Mutating a nanobody against a nuclear transport factor 2 family protein

The target is a nuclear transport factor 2 family protein from Actinomycetota.

Target sequence: MAEPEIERLLARYCQRCDDGDWEAFAELFAVDARFVVMGRTSEGRAAIRAFLEGSMPPERRGKHLIAQSDVEVDASGDTAFAVTDFTFVAKVDGGYAITSAGRYHDDLRRDAGGEWRFARREIRFL

Starting nanobody, numbered sequentially along the chain: QVQLVESGGGSVQPGESLRLSCQASGRSLLVASMAWYRQAPGKQRELVARIFYDDRIEYGDSAWGRFTISRDNTRNTVYLQMTSLNVEDTAVYYCNGVYVGFYWLTEKESYWGRGTQVTVSS

Computed backbone of the complex, before any changes:
């Protein structure tokens, strides 16, 4: 069943980004994947990693909190679309703050080895 | 750090046109808006035009009907097309960018270019 594997992919994005595990983070993406935010597109694993790593130095990391995803797997069983609400929580002086919230719009692809990866992730902030 | 470099300024006669360019470079910050401001001698700096990341445009009073802001995302460049120039348009024109941190949208940073001189005289 594809949905548990897709849910794992979505969770791993959050955890690997939060931990700064950039090598393992980049592997979540197809080699030709696109990452889109506020009109900016990063193409390919190296560009996606460079953008996220450059944007998330250790002092700016926090926690991605995601809601249950609305997942639709195509008839082929090899592609899917997912829509996921998120909030980003960061440690601030005296506690924690939500520094952004929004929605992921994901195109997902199963590779030849059966591994689900992001083909495209678009972030739309609240 | 974001750097903004203006070009395309110069001297022209009344009624002529100029196109200003602003090339942006620097780290992976998200752009919320790009704008042109101007400052004539002895006057306050004023907004000429602003373009937001979603292509919404805001024009200042001085630009009404004569100036157009646009951008080319592939070149990281914003333009100001100025037509029907008159002596009152003589000023230093500044490029401004407002940027936000990724996932830190409550933090905004404003960057300014050095400016480019536009002189309209007979």
């Amino acid at each position: 069943m594809a949905e548990p594997e897709i849910e794992r992919l979505l969770a791993r994005y959050c955890q690997r980004c939060d931990d700064g595990d950039w090598e393992a983070f980049a592997e979540l993406f197809a080699v030709d994947a696109r990452f889109v935010v506020m009109g900016r597109t990063s193409e390919g694993r190296a560009a996606i990693r460079a953008f996220l790593e450059g944007s998330m130095p250790p002092e700016r990391r926090g926690k991605h909190l995601i809601a249950q995803s609305d997942v639709e797997v195509d008839a082929s069983g090899d592609t899917a679309f997912a829509v996921t609400d998120f909030t980003f929580v960061a440690k601030v002086d005296g506690g924690y703050a939500i520094t952004s919230a929004g929605r992921y719009h994901d195109d997902l692809r199963r590779d030849a080895g059966g591994e689900w990866r992001f083909a495209r992730r678009e972030i739309r902030f609240l | 750090q974001v750097q903004l470099v203006e070009s395309g300024g110069g001297s022209v006669q009344p009624g002529e046109s100029l196109r200003l360019s602003c090339q942006a470079s620097g780290r992976s910050l998200l752009v919320a808006s790009m704008a042109w401001y101007r400052q004539a001698p002895g006057k306050q700096r004023e907004l000429v035009a602003r373009i937001f990341y979603d292509d919404r445009i805001e024009y200042g009073d001085s630009a009404w009907g004569r100036f157009t802001i646009s951008r080319d995302n592939t070149r990281n460049t914003v333009y100001l097309q100025m037509t029907s120039l008159n002596v009152e348009d003589t000023a230093v024109y500044y490029c401004n960018g407002v940027y936000v941190g990724f996932y830190w949208l409550t933090e905004k940073e404003s960057y300014w270019g050095r400016g480019t001189q536009v002189t309209v005289s007979s």

All structures and binding outcomes here are predictions, with no experimental measurements behind them.

What happens when the nanobody takes R27W, S28N, F102Q and L105G together? The variant is predicted to bind far worse than the starting baseline and has no reliable pose. Binder Phe102 in CDR3 had filled a hydrophobic pocket including target Phe35, Leu52 and Ile123, while binder Leu105 lay against target Phe125. Losing those greasy side chains is a plausible cause, though no mutation is isolated.

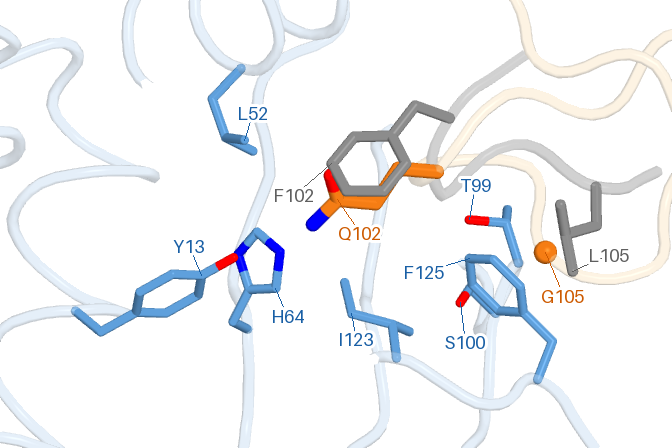
F102Q and L105G with target Leu52, Ile123 and Phe125, showing old side chains gray, new ones orange and target residues blue. The close-ups each come from a single predicted structure, whose polar contacts are dashed; a bond that most other predictions lack is treated as absent in the text.

How do Y53H and Y103K fare? They underperform in silico, and the nanobody's placement becomes uncertain. Binder Tyr53 in CDR2 had touched target Met38, and Tyr103 in CDR3 sat among target His64, Phe86 and Phe88. Burying a charged lysine among those rings is probably costly.

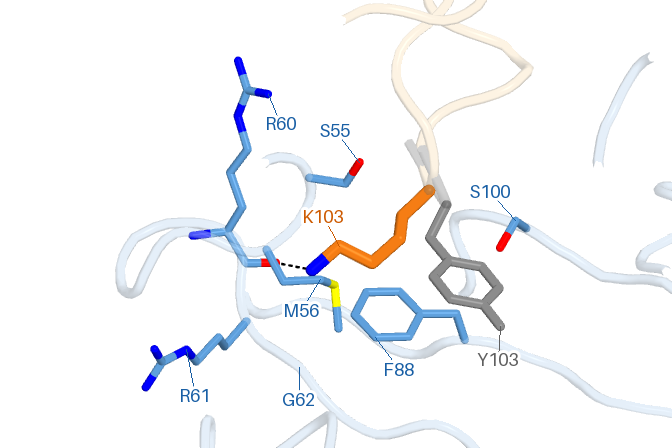
Y103K with target Met56, Arg60 and Phe88.

What about L30F and A32M in CDR1? The calculation strongly disfavors them and finds no dependable pose. Binder Leu30 had nestled against target Val37, Met38 and Phe51, while binder Ala32 only grazed that methionine. Either larger side chain might crowd the patch.

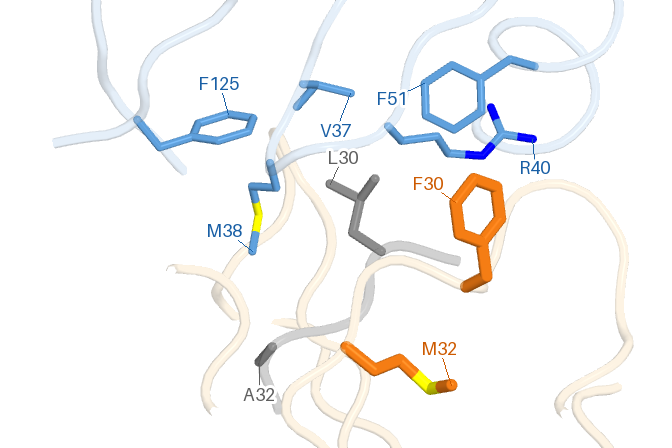
L30F and A32M laid onto the baseline pose, with target Val37, Met38 and Phe51.

What comes of V31L? It makes a poorer predicted binder, with no clear placement. Binder Val31 only brushes target Met38, so its contacts do not explain the loss.

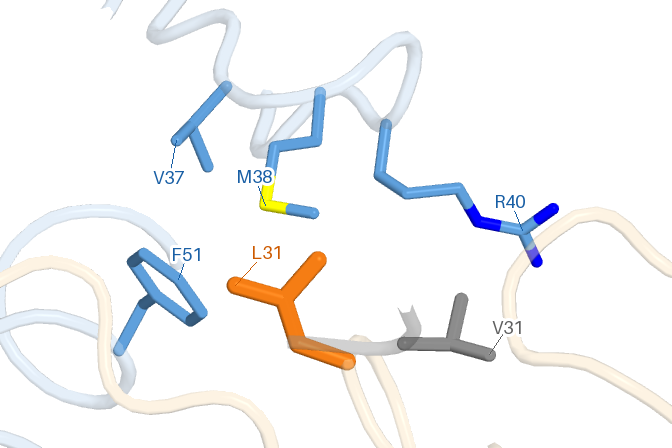
V31L with target Val37, Met38 and Arg40.

What does L30V do alone? This variant underperforms by a wide margin in silico and lacks a trustworthy pose. Valine is hydrophobic but shorter, so it may fail to span target Val37, Met38 and Phe51 as leucine does.

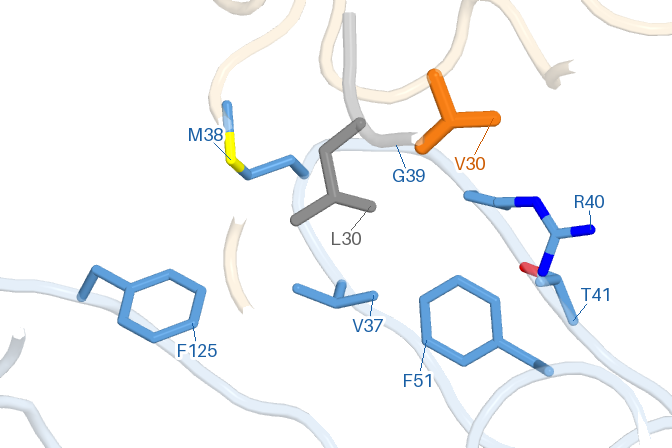
L30V laid onto the baseline pose, with target Val37, Met38 and Phe51.

And F102H? It is a much poorer predicted binder and cannot be placed reliably. Histidine keeps a ring but brings polar nitrogens, which probably sit badly where phenylalanine met target Phe35, Phe51, Leu52 and Met56.

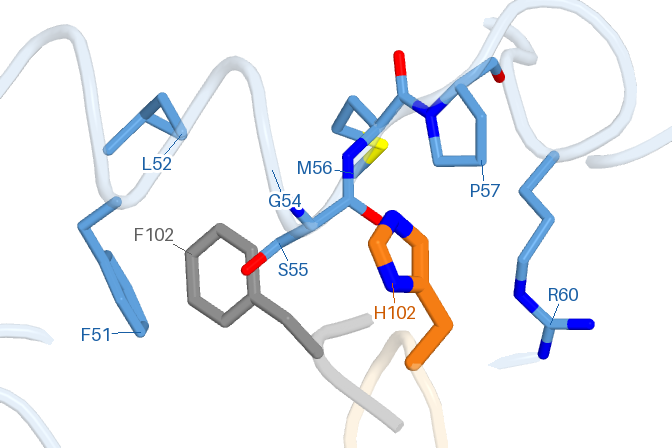
F102H laid onto the baseline pose, with target Phe51, Leu52 and Met56.

How does Y103H compare? It is predicted to bind better and becomes the baseline. Tyrosine had hydrogen-bonded to target His64 and Tyr104. Histidine bonds to target His64 and Ser100 while still resting against Phe86, Phe88 and Phe125, and binder Thr106 gains contact with target Thr99. The smaller side chain may fit this pocket more comfortably.

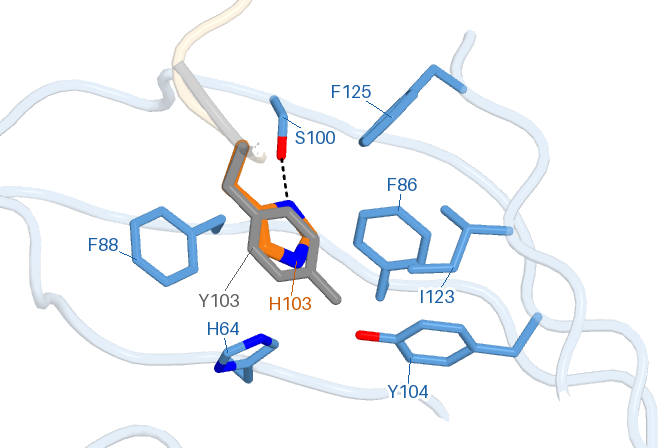
Y103H with target His64, Phe88 and Ser100.

Where do S28Q, A32L, H103F and L105H lead? Predicted binding is about the same, so the baseline stays. Binder Gln28 gains a hydrogen bond to target Arg40, binder His105 adds contact with target Met38, and binder Leu32 still only skims that methionine. Binder Phe103 gives up histidine's side-chain hydrogen bonds but reaches target Cys17, Leu52 and Met56. Gains and losses may cancel.

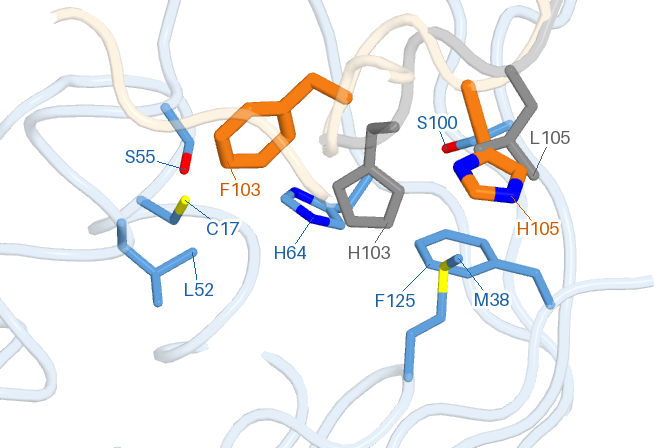
H103F and L105H with target Met38, Leu52 and His64.

What follows from L30R, A32G, F102L and E107L? The variant is heavily disfavored by the calculation, with no settled pose. Binder Arg30 brings charge to a hydrophobic patch, Leu102 offers less bulk than phenylalanine, and removing binder Glu107 forfeits a salt bridge to target Arg60. Any of these could contribute.

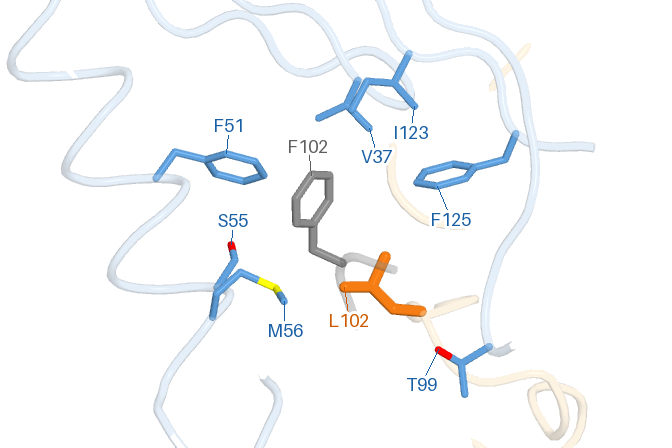
F102L laid onto the baseline pose, with target Phe51, Met56 and Ile123.

How about L30I, G101P, H103Y and W104R? Together they are predicted to bind worse. Binder Ile30 keeps leucine's partners, Tyr103 resumes its earlier contacts, and Pro101 meets target Arg60. Binder Trp104 had hydrogen-bonded to that arginine's backbone and covered target Ala90, Val92 and Thr99. Its replacement loses these contacts and sets two positive charges close together, a likely penalty on top of undoing Y103H.

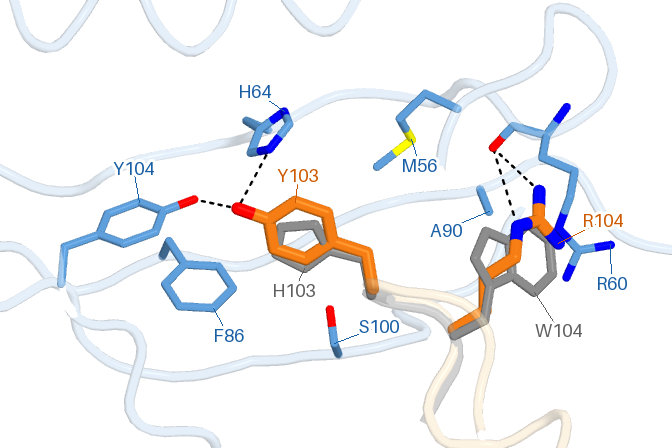
H103Y and W104R with target Arg60, His64 and Ala90.

What is the effect of F102I? It roughly ties the baseline in silico and is not kept. Isoleucine retains target Phe35, Phe51, Ser55, Met56 and Ile123 but loses Val37, Leu52 and Phe125. A hydrophobic side chain can apparently serve here without a ring.

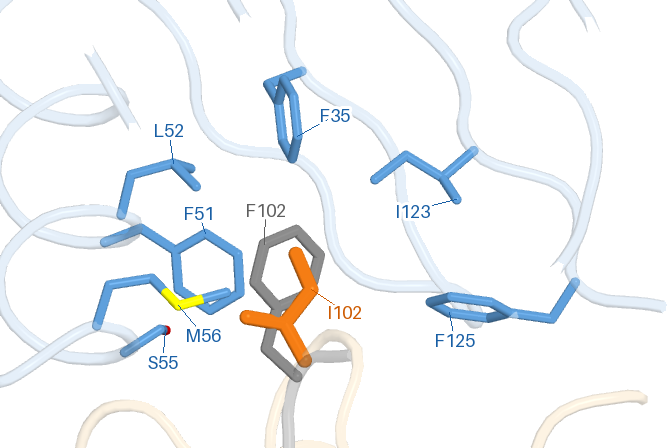
F102I with target Phe35, Phe51 and Ile123.

How do R27K, S28F, F102Y and H103M perform? They outperform the baseline in silico, and all four are carried forward. Binder Phe28 lies against target Phe51 and Gly54, where serine made only glancing contact. Binder Tyr102 keeps most of phenylalanine's packing and adds a hydrogen bond to target Tyr13. Binder Met103 trades histidine's side-chain hydrogen bonds for added packing against target Met56 and Tyr104, while binder Lys27 has no steady partner. Fuller packing and the new bond may explain the gain, but no single mutation can be credited.

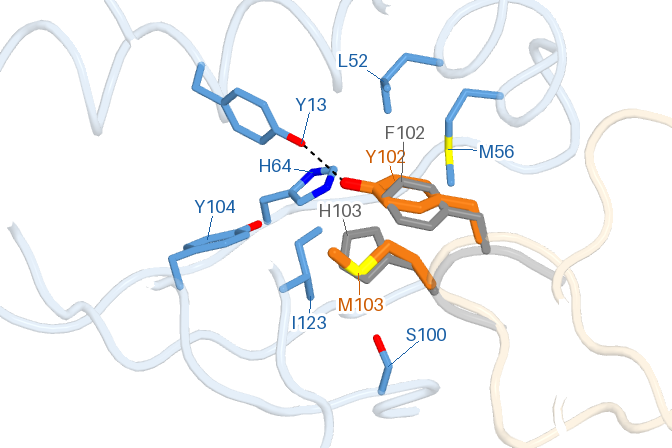
F102Y and H103M with target Tyr13, Met56, His64 and Tyr104.

What do K27R and V31P bring? The pair is favored by the calculation and forms the new baseline. The restored binder Arg27 hydrogen-bonds through its backbone to target Arg40, while binder Pro31, like valine, hardly meets target Met38. Elsewhere, binder Asn73 in the framework reaches target Gly39, and binder Leu105 reaches target Met38. Proline may stiffen CDR1 in a useful shape, though the two effects are not separated.

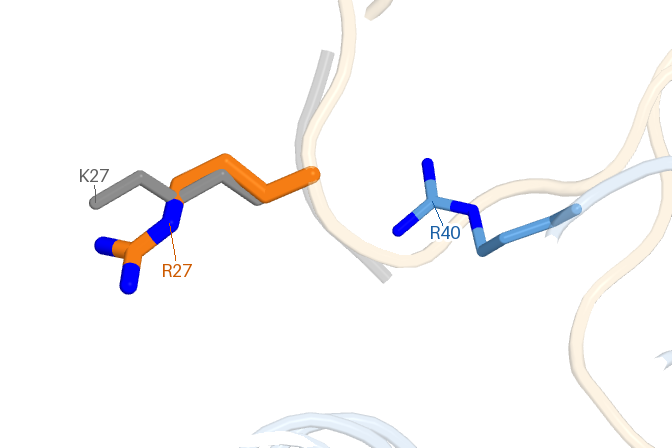
K27R with target Arg40.

What if G26A, Y102R, M103Y and W104I come together? The variant is predicted to bind far worse, and its placement is unreliable. Binder Arg102 would bury a charge in a largely hydrophobic pocket, and Ile104 cannot make tryptophan's hydrogen bond to the backbone of target Arg60. Both are plausible causes among the four mutations.

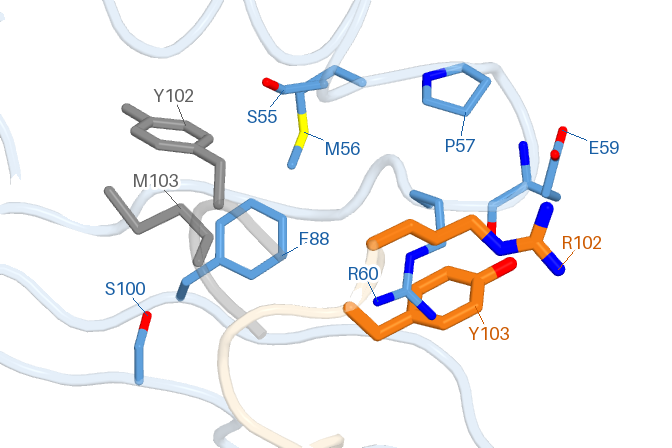
M103Y and Y102R laid onto the baseline pose, with target Met56, Arg60 and Phe88.

How does P31R turn out? It underperforms badly in silico. Arginine, like proline, only grazes target Met38, and binder Leu105 loses its contact with that residue. So small a change hardly explains the drop, which may instead reflect loop shape.

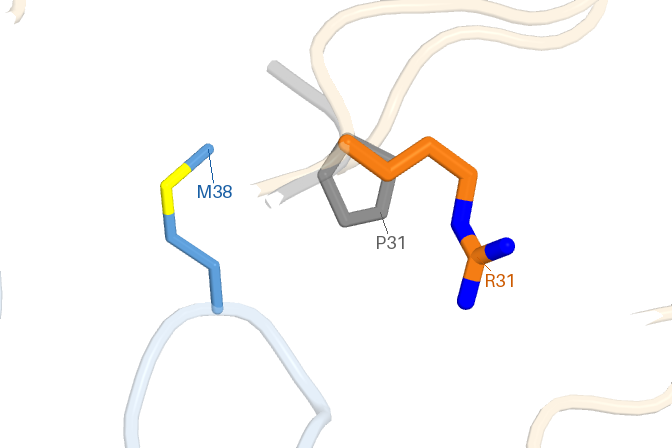
P31R with target Met38.

The best design carries S28F, V31P, F102Y and Y103M relative to the start. It is predicted to bind far better than the starting nanobody, with a confidently modelled interface.

Final sequence: QVQLVESGGGSVQPGESLRLSCQASGRFLLPASMAWYRQAPGKQRELVARIFYDDRIEYGDSAWGRFTISRDNTRNTVYLQMTSLNVEDTAVYYCNGVYVGYMWLTEKESYWGRGTQVTVSS

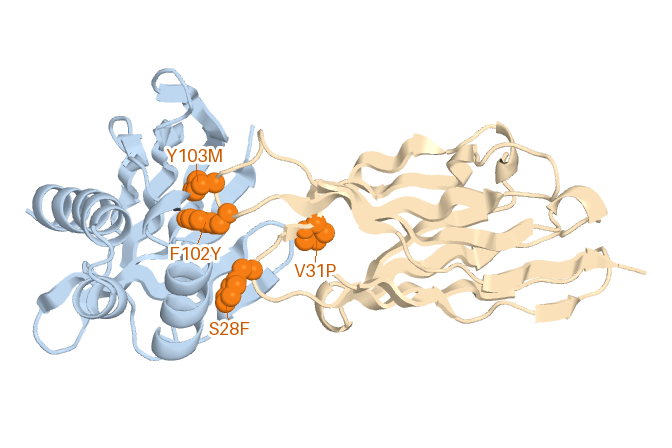
The final complex, with the target pale blue, the binder pale orange and side chains that differ from the start as orange spheres.

The predictions favor a binder anchored by CDR3. Binder position 102 suits a large, mostly hydrophobic side chain: phenylalanine and isoleucine both serve, and tyrosine also reaches target Tyr13. At binder position 103, histidine is preferred to tyrosine, and the best design places methionine among the target's rings. Binder Trp104 and Glu107 are worth keeping beside target Arg60, as are Leu105 and Thr106 for their backbone bonds to target Thr99. In CDR1, the favored combination is Phe28 and Leu30 against target Phe51, followed by Pro31.

The calculations disfavor histidine at binder position 102, valine at 30, and leucine or arginine at 31. Positive charges at binder positions 30, 102, 103 and 104 also look best avoided, though each appears only alongside other mutations.